# A nanobody against biotin carboxyl carrier protein

A lysine in a target loop marks this site: in the biotin carboxyl carrier protein of bacterial acetyl-CoA carboxylase, it is the residue that carries biotin. All structures and outcomes here are computational predictions, not experimental measurements.

Target sequence: MVVPEDEAAQNASLIKSPMVGTFYRSPTPDAPPFIQVGSIVQPDTIVCILEAMKVMNEIKAGLHGKVTEILAENASPVEFGQPLFRLGPV

Starting nanobody: QVQLVESGGGLVQAGGSLRLACIASGRTSSILVMAWFRQAPGKEREFVAAILWGSGGTYYGESVKGRFTISRDNAKNTVYLQMNRLKPEDTAVYFCAAVVRIGDRPLFGGIPTFWGQGTQVTVSS

Computed backbone of the complex, before any changes:
Amino acid sequence: MVVPEDEAAQNASLIKSPMVGTFYRSPTPDAPPFIQVGSIVQPDTIVCILEAMKVMNEIKAGLHGKVTEILAENASPVEFGQPLFRLGPV
Amino acid sequence: QVQLVESGGGLVQAGGSLRLACIASGRTSSILVMAWFRQAPGKEREFVAAILWGSGGTYYGESVKGRFTISRDNAKNTVYLQMNRLKPEDTAVYFCAAVVRIGDRPLFGGIPTFWGQGTQVTVSS
Repeated sequence: MVVPEDEAAQNASLIKSPMVGTFYRSPTPDAPPFIQVGSIVQPDTIVCILEAMKVMNEIKAGLHGKVTEILAENASPVEFGQPLFRLGPV
Repeated sequence: QVQLVESGGGLVQAGGSLRLACIASGRTSSILVMAWFRQAPGKEREFVAAILWGSGGTYYGESVKGRFTISRDNAKNTVYLQMNRLKPEDTAVYFCAAVVRIGDRPLFGGIPTFWGQGTQVTVSS
């Protein structure tokens, strides 16, 4: 059995930012996060909000998997293509 | 600045319904999200529901999902919370909150939240 390369496999199972914006893990600062480590997501699961130009953009996972790591900081700017979440096998 | 006024609270028997309203005034064009929170005596404030002002997407706390519905009337800058099948555990002061963008430039870091004064909901057994 061939073990995949750690970096390549982890990069292939990433939810990446589709835009420049401010990354929020919840709909309000005082609400619980949309997802956390251990959450199981479907392609249509909302995983975060990216705020840009006064618009709160709901970001879908786009993949099925279990969240293993949160790679961006809440309330921090993110760039196009920046990894936001790492997924692993359910 | 945004001012928020809640109404519709009161005393209701278990199993009953109430509809809360929150009217926003001031710089309401800057509102990004409206939300409801609640706080019972001796407990921490609990998230109840949120609605994104642009898309209309709604989000609920686990304890109220399926029983409460958040909705909005953009023409009146008003958000509603329809509370059905109320339980004694729902007894709390309910607060309206608005998350707003101040200014026209993107901000680095947090976005301020404004709070109403709260409306009491009491559910008797």

Numbering is sequential along each chain, with no antibody scheme, and the lysine is target K54. All mutations are in the binder. Each mutant is compared with the parent sequence, the best design up to that point.

## 1. Positions 105 and 107

Changing R to S at position 105 and L to S at position 107 is favored by the calculation. Neither CDR3 position holds a steady contact with the target before or after, so the interface offers no explanation. This mutant becomes the parent sequence.

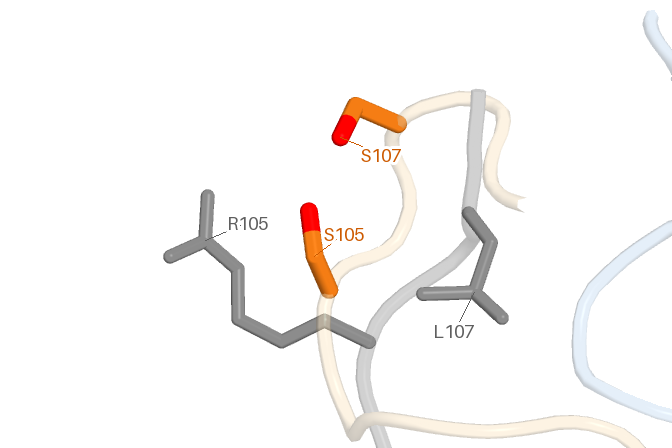
R105S and L107S, with old side chains gray and new ones orange; target residues, blue in these close-ups, are too distant to appear. These views use one predicted model apiece and draw its polar contacts as dashes; only those that persist from model to model count as bonds in the text.

## 2. Positions 52, 59 and 108

L to T at position 52, Y to S at position 59 and F to W at position 108 are together strongly disfavored. In CDR2, T52 trades target I49 and E58 for M56, while S59 loses the hydrogen bond to target E58 and only grazes P27 and F34. W108 newly reaches target Y24, T28 and P29, apparently too little to make up for the smaller CDR2 side chains.

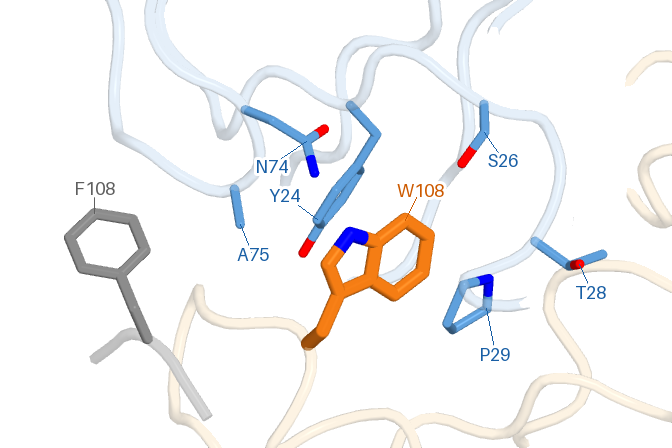
F108W near target Y24, T28 and P29, with the old binder superposed on the new pose.

## 3. Positions 101, 103 and 106

The calculation disfavors R to W at position 101 with G to W at position 103 and P to M at position 106. W101 lies against target E51 and K54 but cannot keep the arginine's salt bridge to E51, a plausible cost. The other two CDR3 mutations add no firm contact.

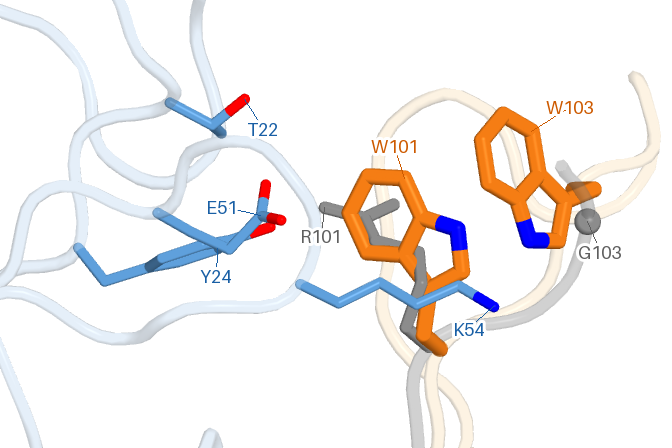
R101W and G103W beside target E51 and K54.

## 4. Positions 106 and 109

P to I at position 106 with G to L at position 109 is disfavored. I106 gains a backbone hydrogen bond to target T22, and position 109 stays out of steady contact. The contacts do not explain the result, though replacing proline and glycine may change the shapes CDR3 prefers.

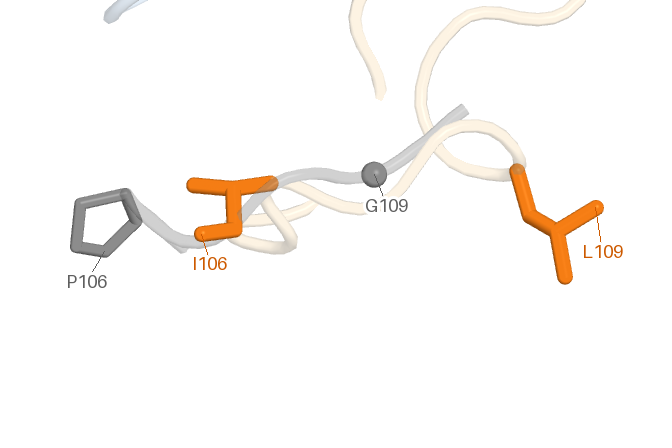
P106I and G109L, with the old binder superposed on the new pose and no target residue in range.

## 5. Positions 32, 59 and 111

Combining L to I at position 32, Y to W at position 59 and I to P at position 111 is disfavored by the calculation. I32 keeps target M56 but loses K54, and P111 keeps target Y24. W59 still covers target P27 and F34, yet both it and binder S55 lack the parent's hydrogen bonds to E58. That loss may outweigh a new salt bridge from binder D104 to target K54.

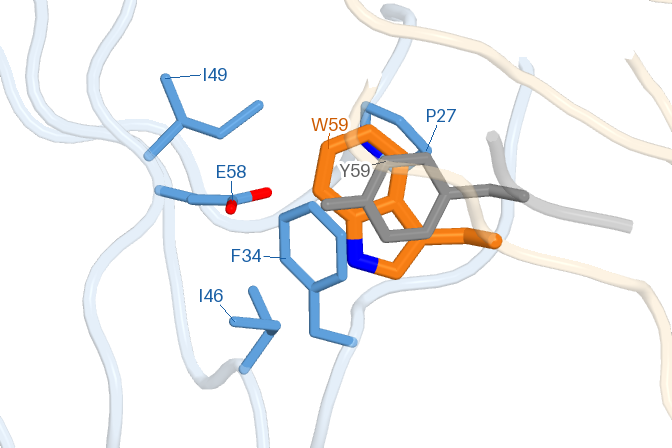
Y59W among target P27, F34 and E58.

## 6. Positions 32 and 59

L to Y at position 32 with Y to V at position 59 is heavily disfavored. Y32 exchanges target K54 for I49, and the short V59 retains only target F34. The binder shifts, breaking the salt bridge from its R101 to target E51 and the contact from its I111 to target Y24.

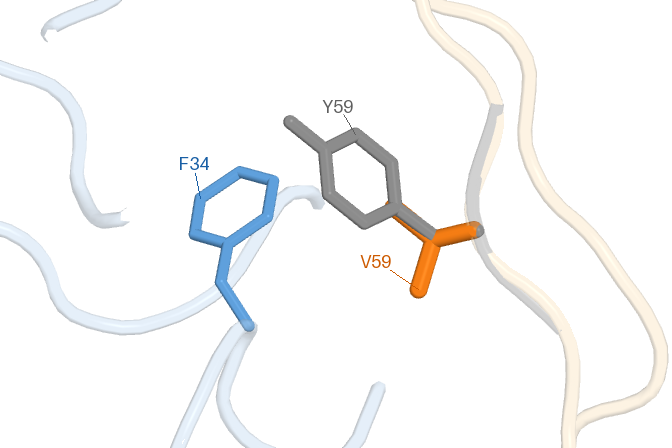
Y59V next to target F34, with the old binder superposed on the new pose.

## 7. Positions 35 and 55

The calculation disfavors A to N at position 35 paired with S to V at position 55. N35 in CDR1 hydrogen-bonds to target T28, which alanine only brushes, while binder V99 loses T28. Binder V55 has no hydroxyl to offer target E58, so the new hydrogen bond comes with the loss of an old one.

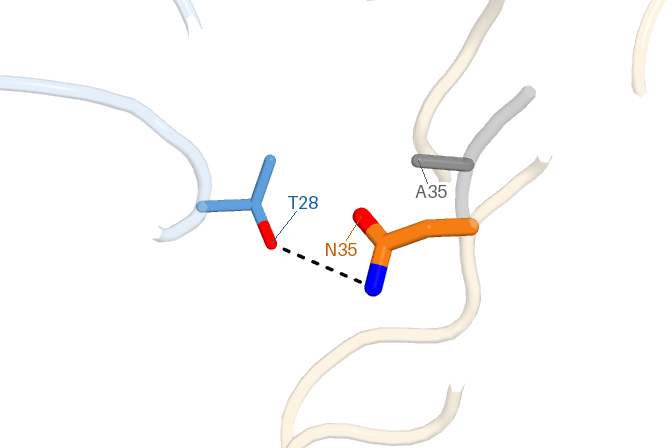
A35N beside target T28.

## 8. Positions 35 and 113

A to D at position 35 with T to D at position 113 is disfavored. D35 also hydrogen-bonds to target T28, and again binder V99 loses T28 and binder L52 loses target I49. A larger residue at 35 may unsettle the surrounding fit. D113 loses threonine's faint contact with target P29 and D30, perhaps through charge repulsion.

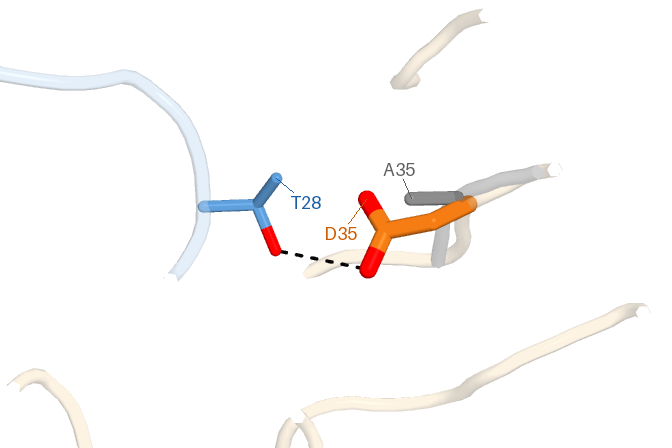
A35D beside target T28.

## 9. Positions 108 and 113

F to T at position 108 and T to L at position 113 make a mutant the calculation disfavors. Position 108 has no steady contact either way. L113 settles against target P29 as binder V99 loses it, suggesting that the contact merely changes hands.

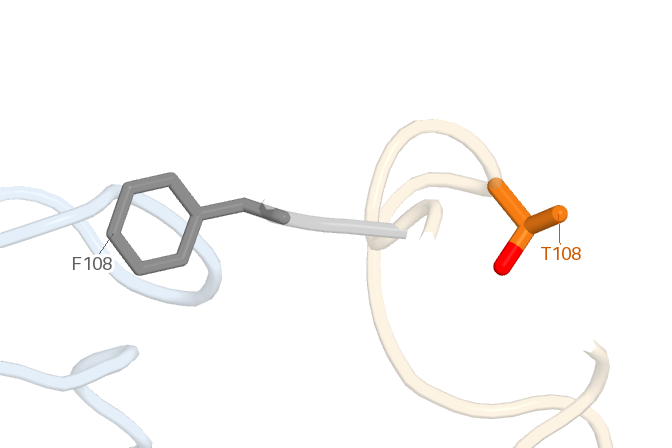
F108T, with the old binder superposed on the new pose and no target residue nearby.

## 10. Positions 55, 59 and 108

S to P at position 55, Y to G at position 59 and F to A at position 108 are strongly disfavored as a set. The model cannot place this binder reliably. Removing the hydroxyls that bond to target E58, along with the ring covering P27 and F34, is a likely cause.

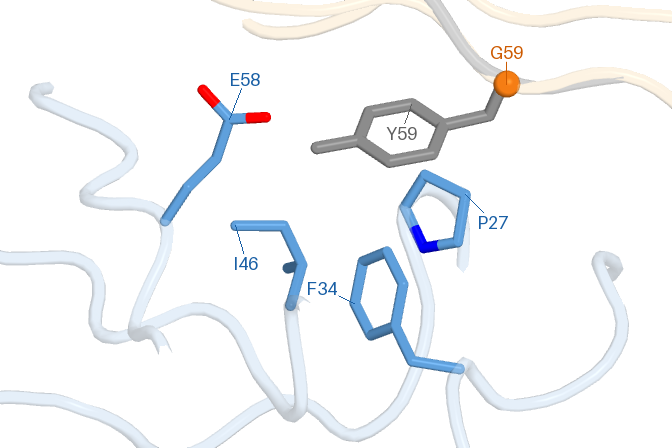
Y59G superposed on the parent's pose, near target P27, F34 and E58.

## 11. Positions 30, 35 and 55

The calculation strongly disfavors S to R at position 30, A to K at position 35 and S to H at position 55. No trustworthy binding arrangement emerges. In the parent these small residues sit by target K54, T28 and E58 respectively, so crowding is possible, as is repulsion between binder R30 and target K54.

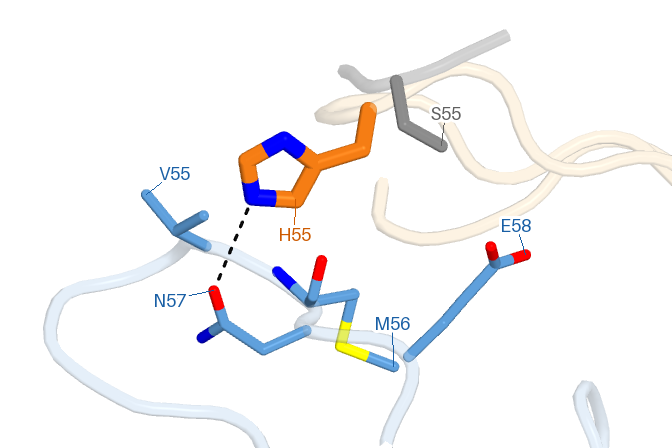
S55H near target M56, N57 and E58.

## 12. Positions 29, 30 and 112

S to E at position 29, S to N at position 30 and P to D at position 112 are favored by the calculation. N30 in CDR1 hydrogen-bonds to target K54, which serine only skims; an amide oxygen suits a lysine's ammonium group. Binder E29 and D112 make no steady contact, and their share is unknown. All three enter the parent sequence.

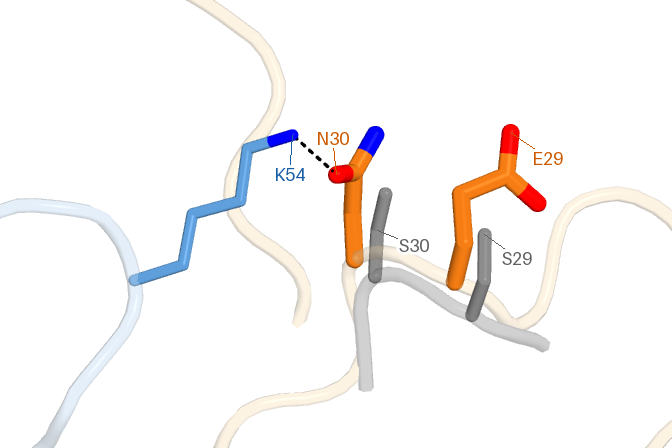
S30N and S29E near target K54.

## 13. Positions 55 and 57

S to K at position 55 with G to K at position 57 is disfavored. Binder K55 hydrogen-bonds to target N57 in place of E58. Binder K57 rests against E58 without forming a salt bridge, and binder L52 loses E58. Nearby positive charge seems a poor substitute for the parent's arrangement.

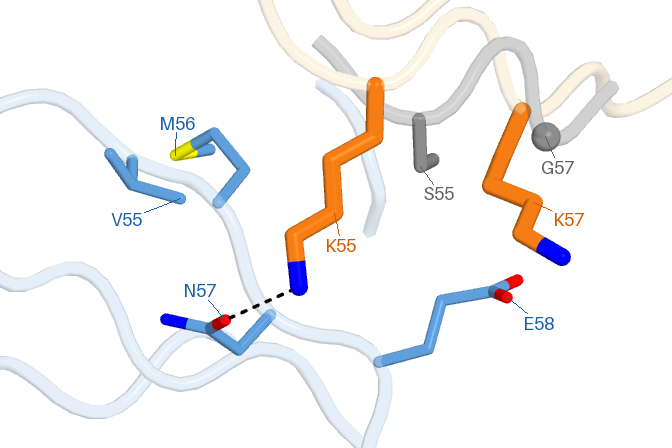
S55K and G57K beside target N57 and E58.

## 14. Positions 52 and 107

The calculation disfavors L to R at position 52 with S to W at position 107. R52 gains a salt bridge to target E58 and a hydrogen bond to the M56 backbone, while W107 reaches target V20 and T22. However, position 52 loses target I49 and binder A50 loses target P27, so nonpolar contact may matter more here.

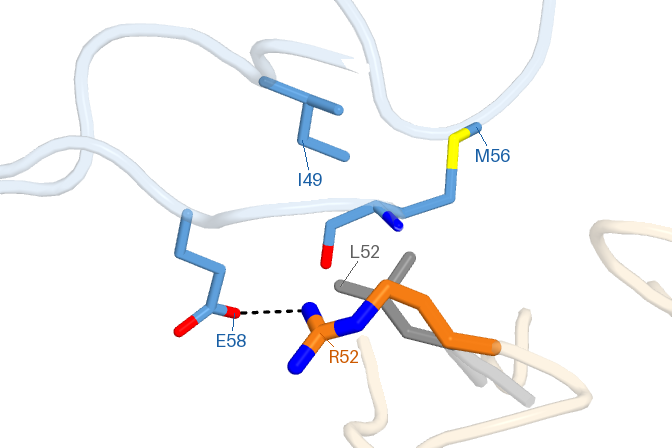
L52R among target I49, M56 and E58.

## 15. Positions 32 and 52

L to F at position 32 with L to M at position 52 is strongly disfavored. F32 gives up target K54, and M52 gives up target M56, though binder D104 gains a salt bridge to K54. These modest changes hardly explain so large a drop; leucine's shape may matter beyond its hydrophobicity.

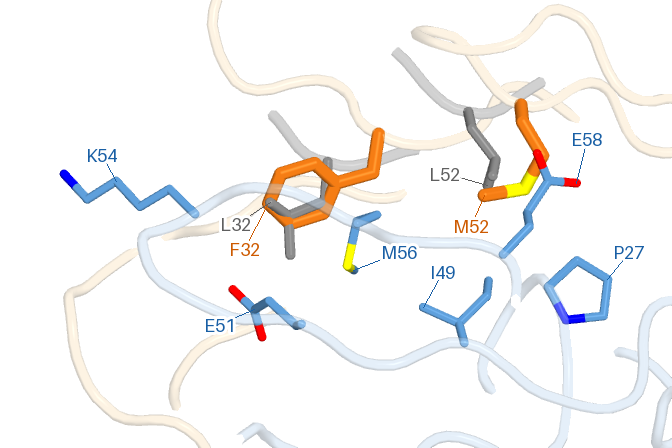
L52M and L32F around target I49, K54, M56 and E58.

## 16. Positions 57 and 99

G to L at position 57 with V to P at position 99 is disfavored by the calculation. L57 meets target E58 and binder L52 loses it, as with lysine at 57, hinting that glycine leaves useful room. P99 keeps target P29 but not T28, which other binder residues take over.

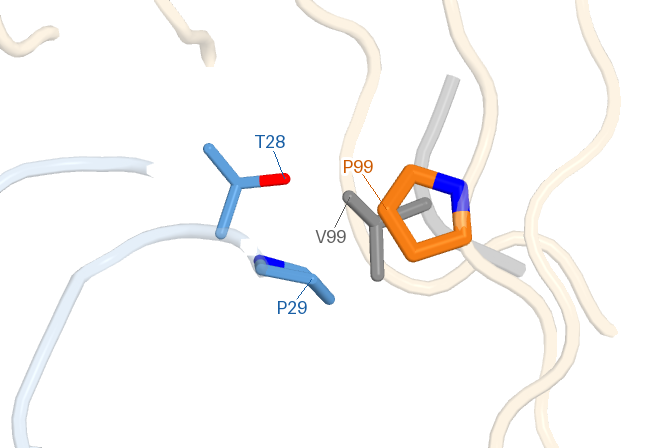
V99P beside target T28 and P29.

## 17. Positions 30 and 113

The calculation disfavors N to G at position 30 with T to S at position 113. Glycine removes the hydrogen bond to target K54, while S113 remains as marginal to target P29 and D30 as threonine. The lost bond is the likelier cause.

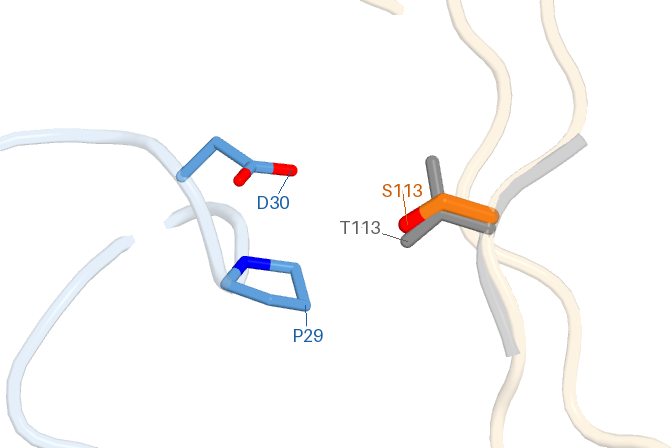
T113S near target P29 and D30.

## 18. Positions 107 and 111

S to D at position 107 with I to R at position 111 is favored by the calculation. R111 keeps isoleucine's contacts with target Y24 and P29, adds T28, and hydrogen-bonds to the backbone of S26 and P27. Arginine suits such a loop, offering a long stem for packing and donors for carbonyl oxygens. D107 meets target V20 and binder F108 reaches target P77, so the credit cannot be assigned to either mutation alone. Both are kept.

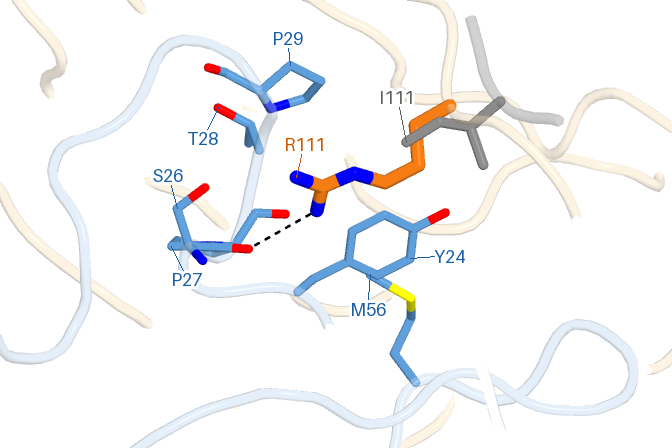
I111R against target Y24 and the S26 to P29 loop.

## What the target wants

Mutant 18, which also carries the mutations of mutants 1 and 12, is the best design. It has a confidently modelled interface and is strongly favored over the start.

Final nanobody: QVQLVESGGGLVQAGGSLRLACIASGRTENILVMAWFRQAPGKEREFVAAILWGSGGTYYGESVKGRFTISRDNAKNTVYLQMNRLKPEDTAVYFCAAVVRIGDSPDFGGRDTFWGQGTQVTVSS

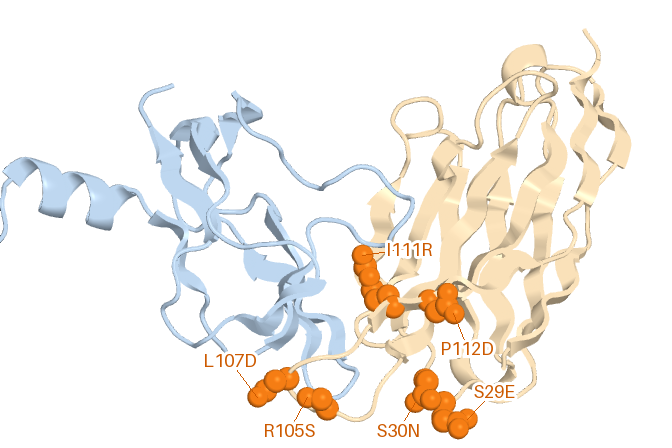
The final complex, with the target pale blue, the binder pale orange and side chains that differ from the start as orange spheres.

The predictions favor a CDR2 that holds target E58 through the hydroxyls of S55 and Y59, with the tyrosine ring over target P27 and F34 and binder L52 against target I49 and M56. Around target K54, they favor an amide at binder position 30, leucine at 32, and arginine at 101 to pair with target E51.

Along the target loop from S26 to P32, they favor binder R111 for backbone hydrogen bonds and V99 for nonpolar contact. Framework F37, R45, F47 and W115, never varied, complete the modelled interface, with R45 pairing with target D30.

The predictions weigh against enlarging binder A35 or G57, replacing S55 or Y59, or exchanging L32 or L52, even for other hydrophobic residues. Since mutations always come in groups, these preferences are inferences, but a new contact repeatedly fails to pay when an established one is lost.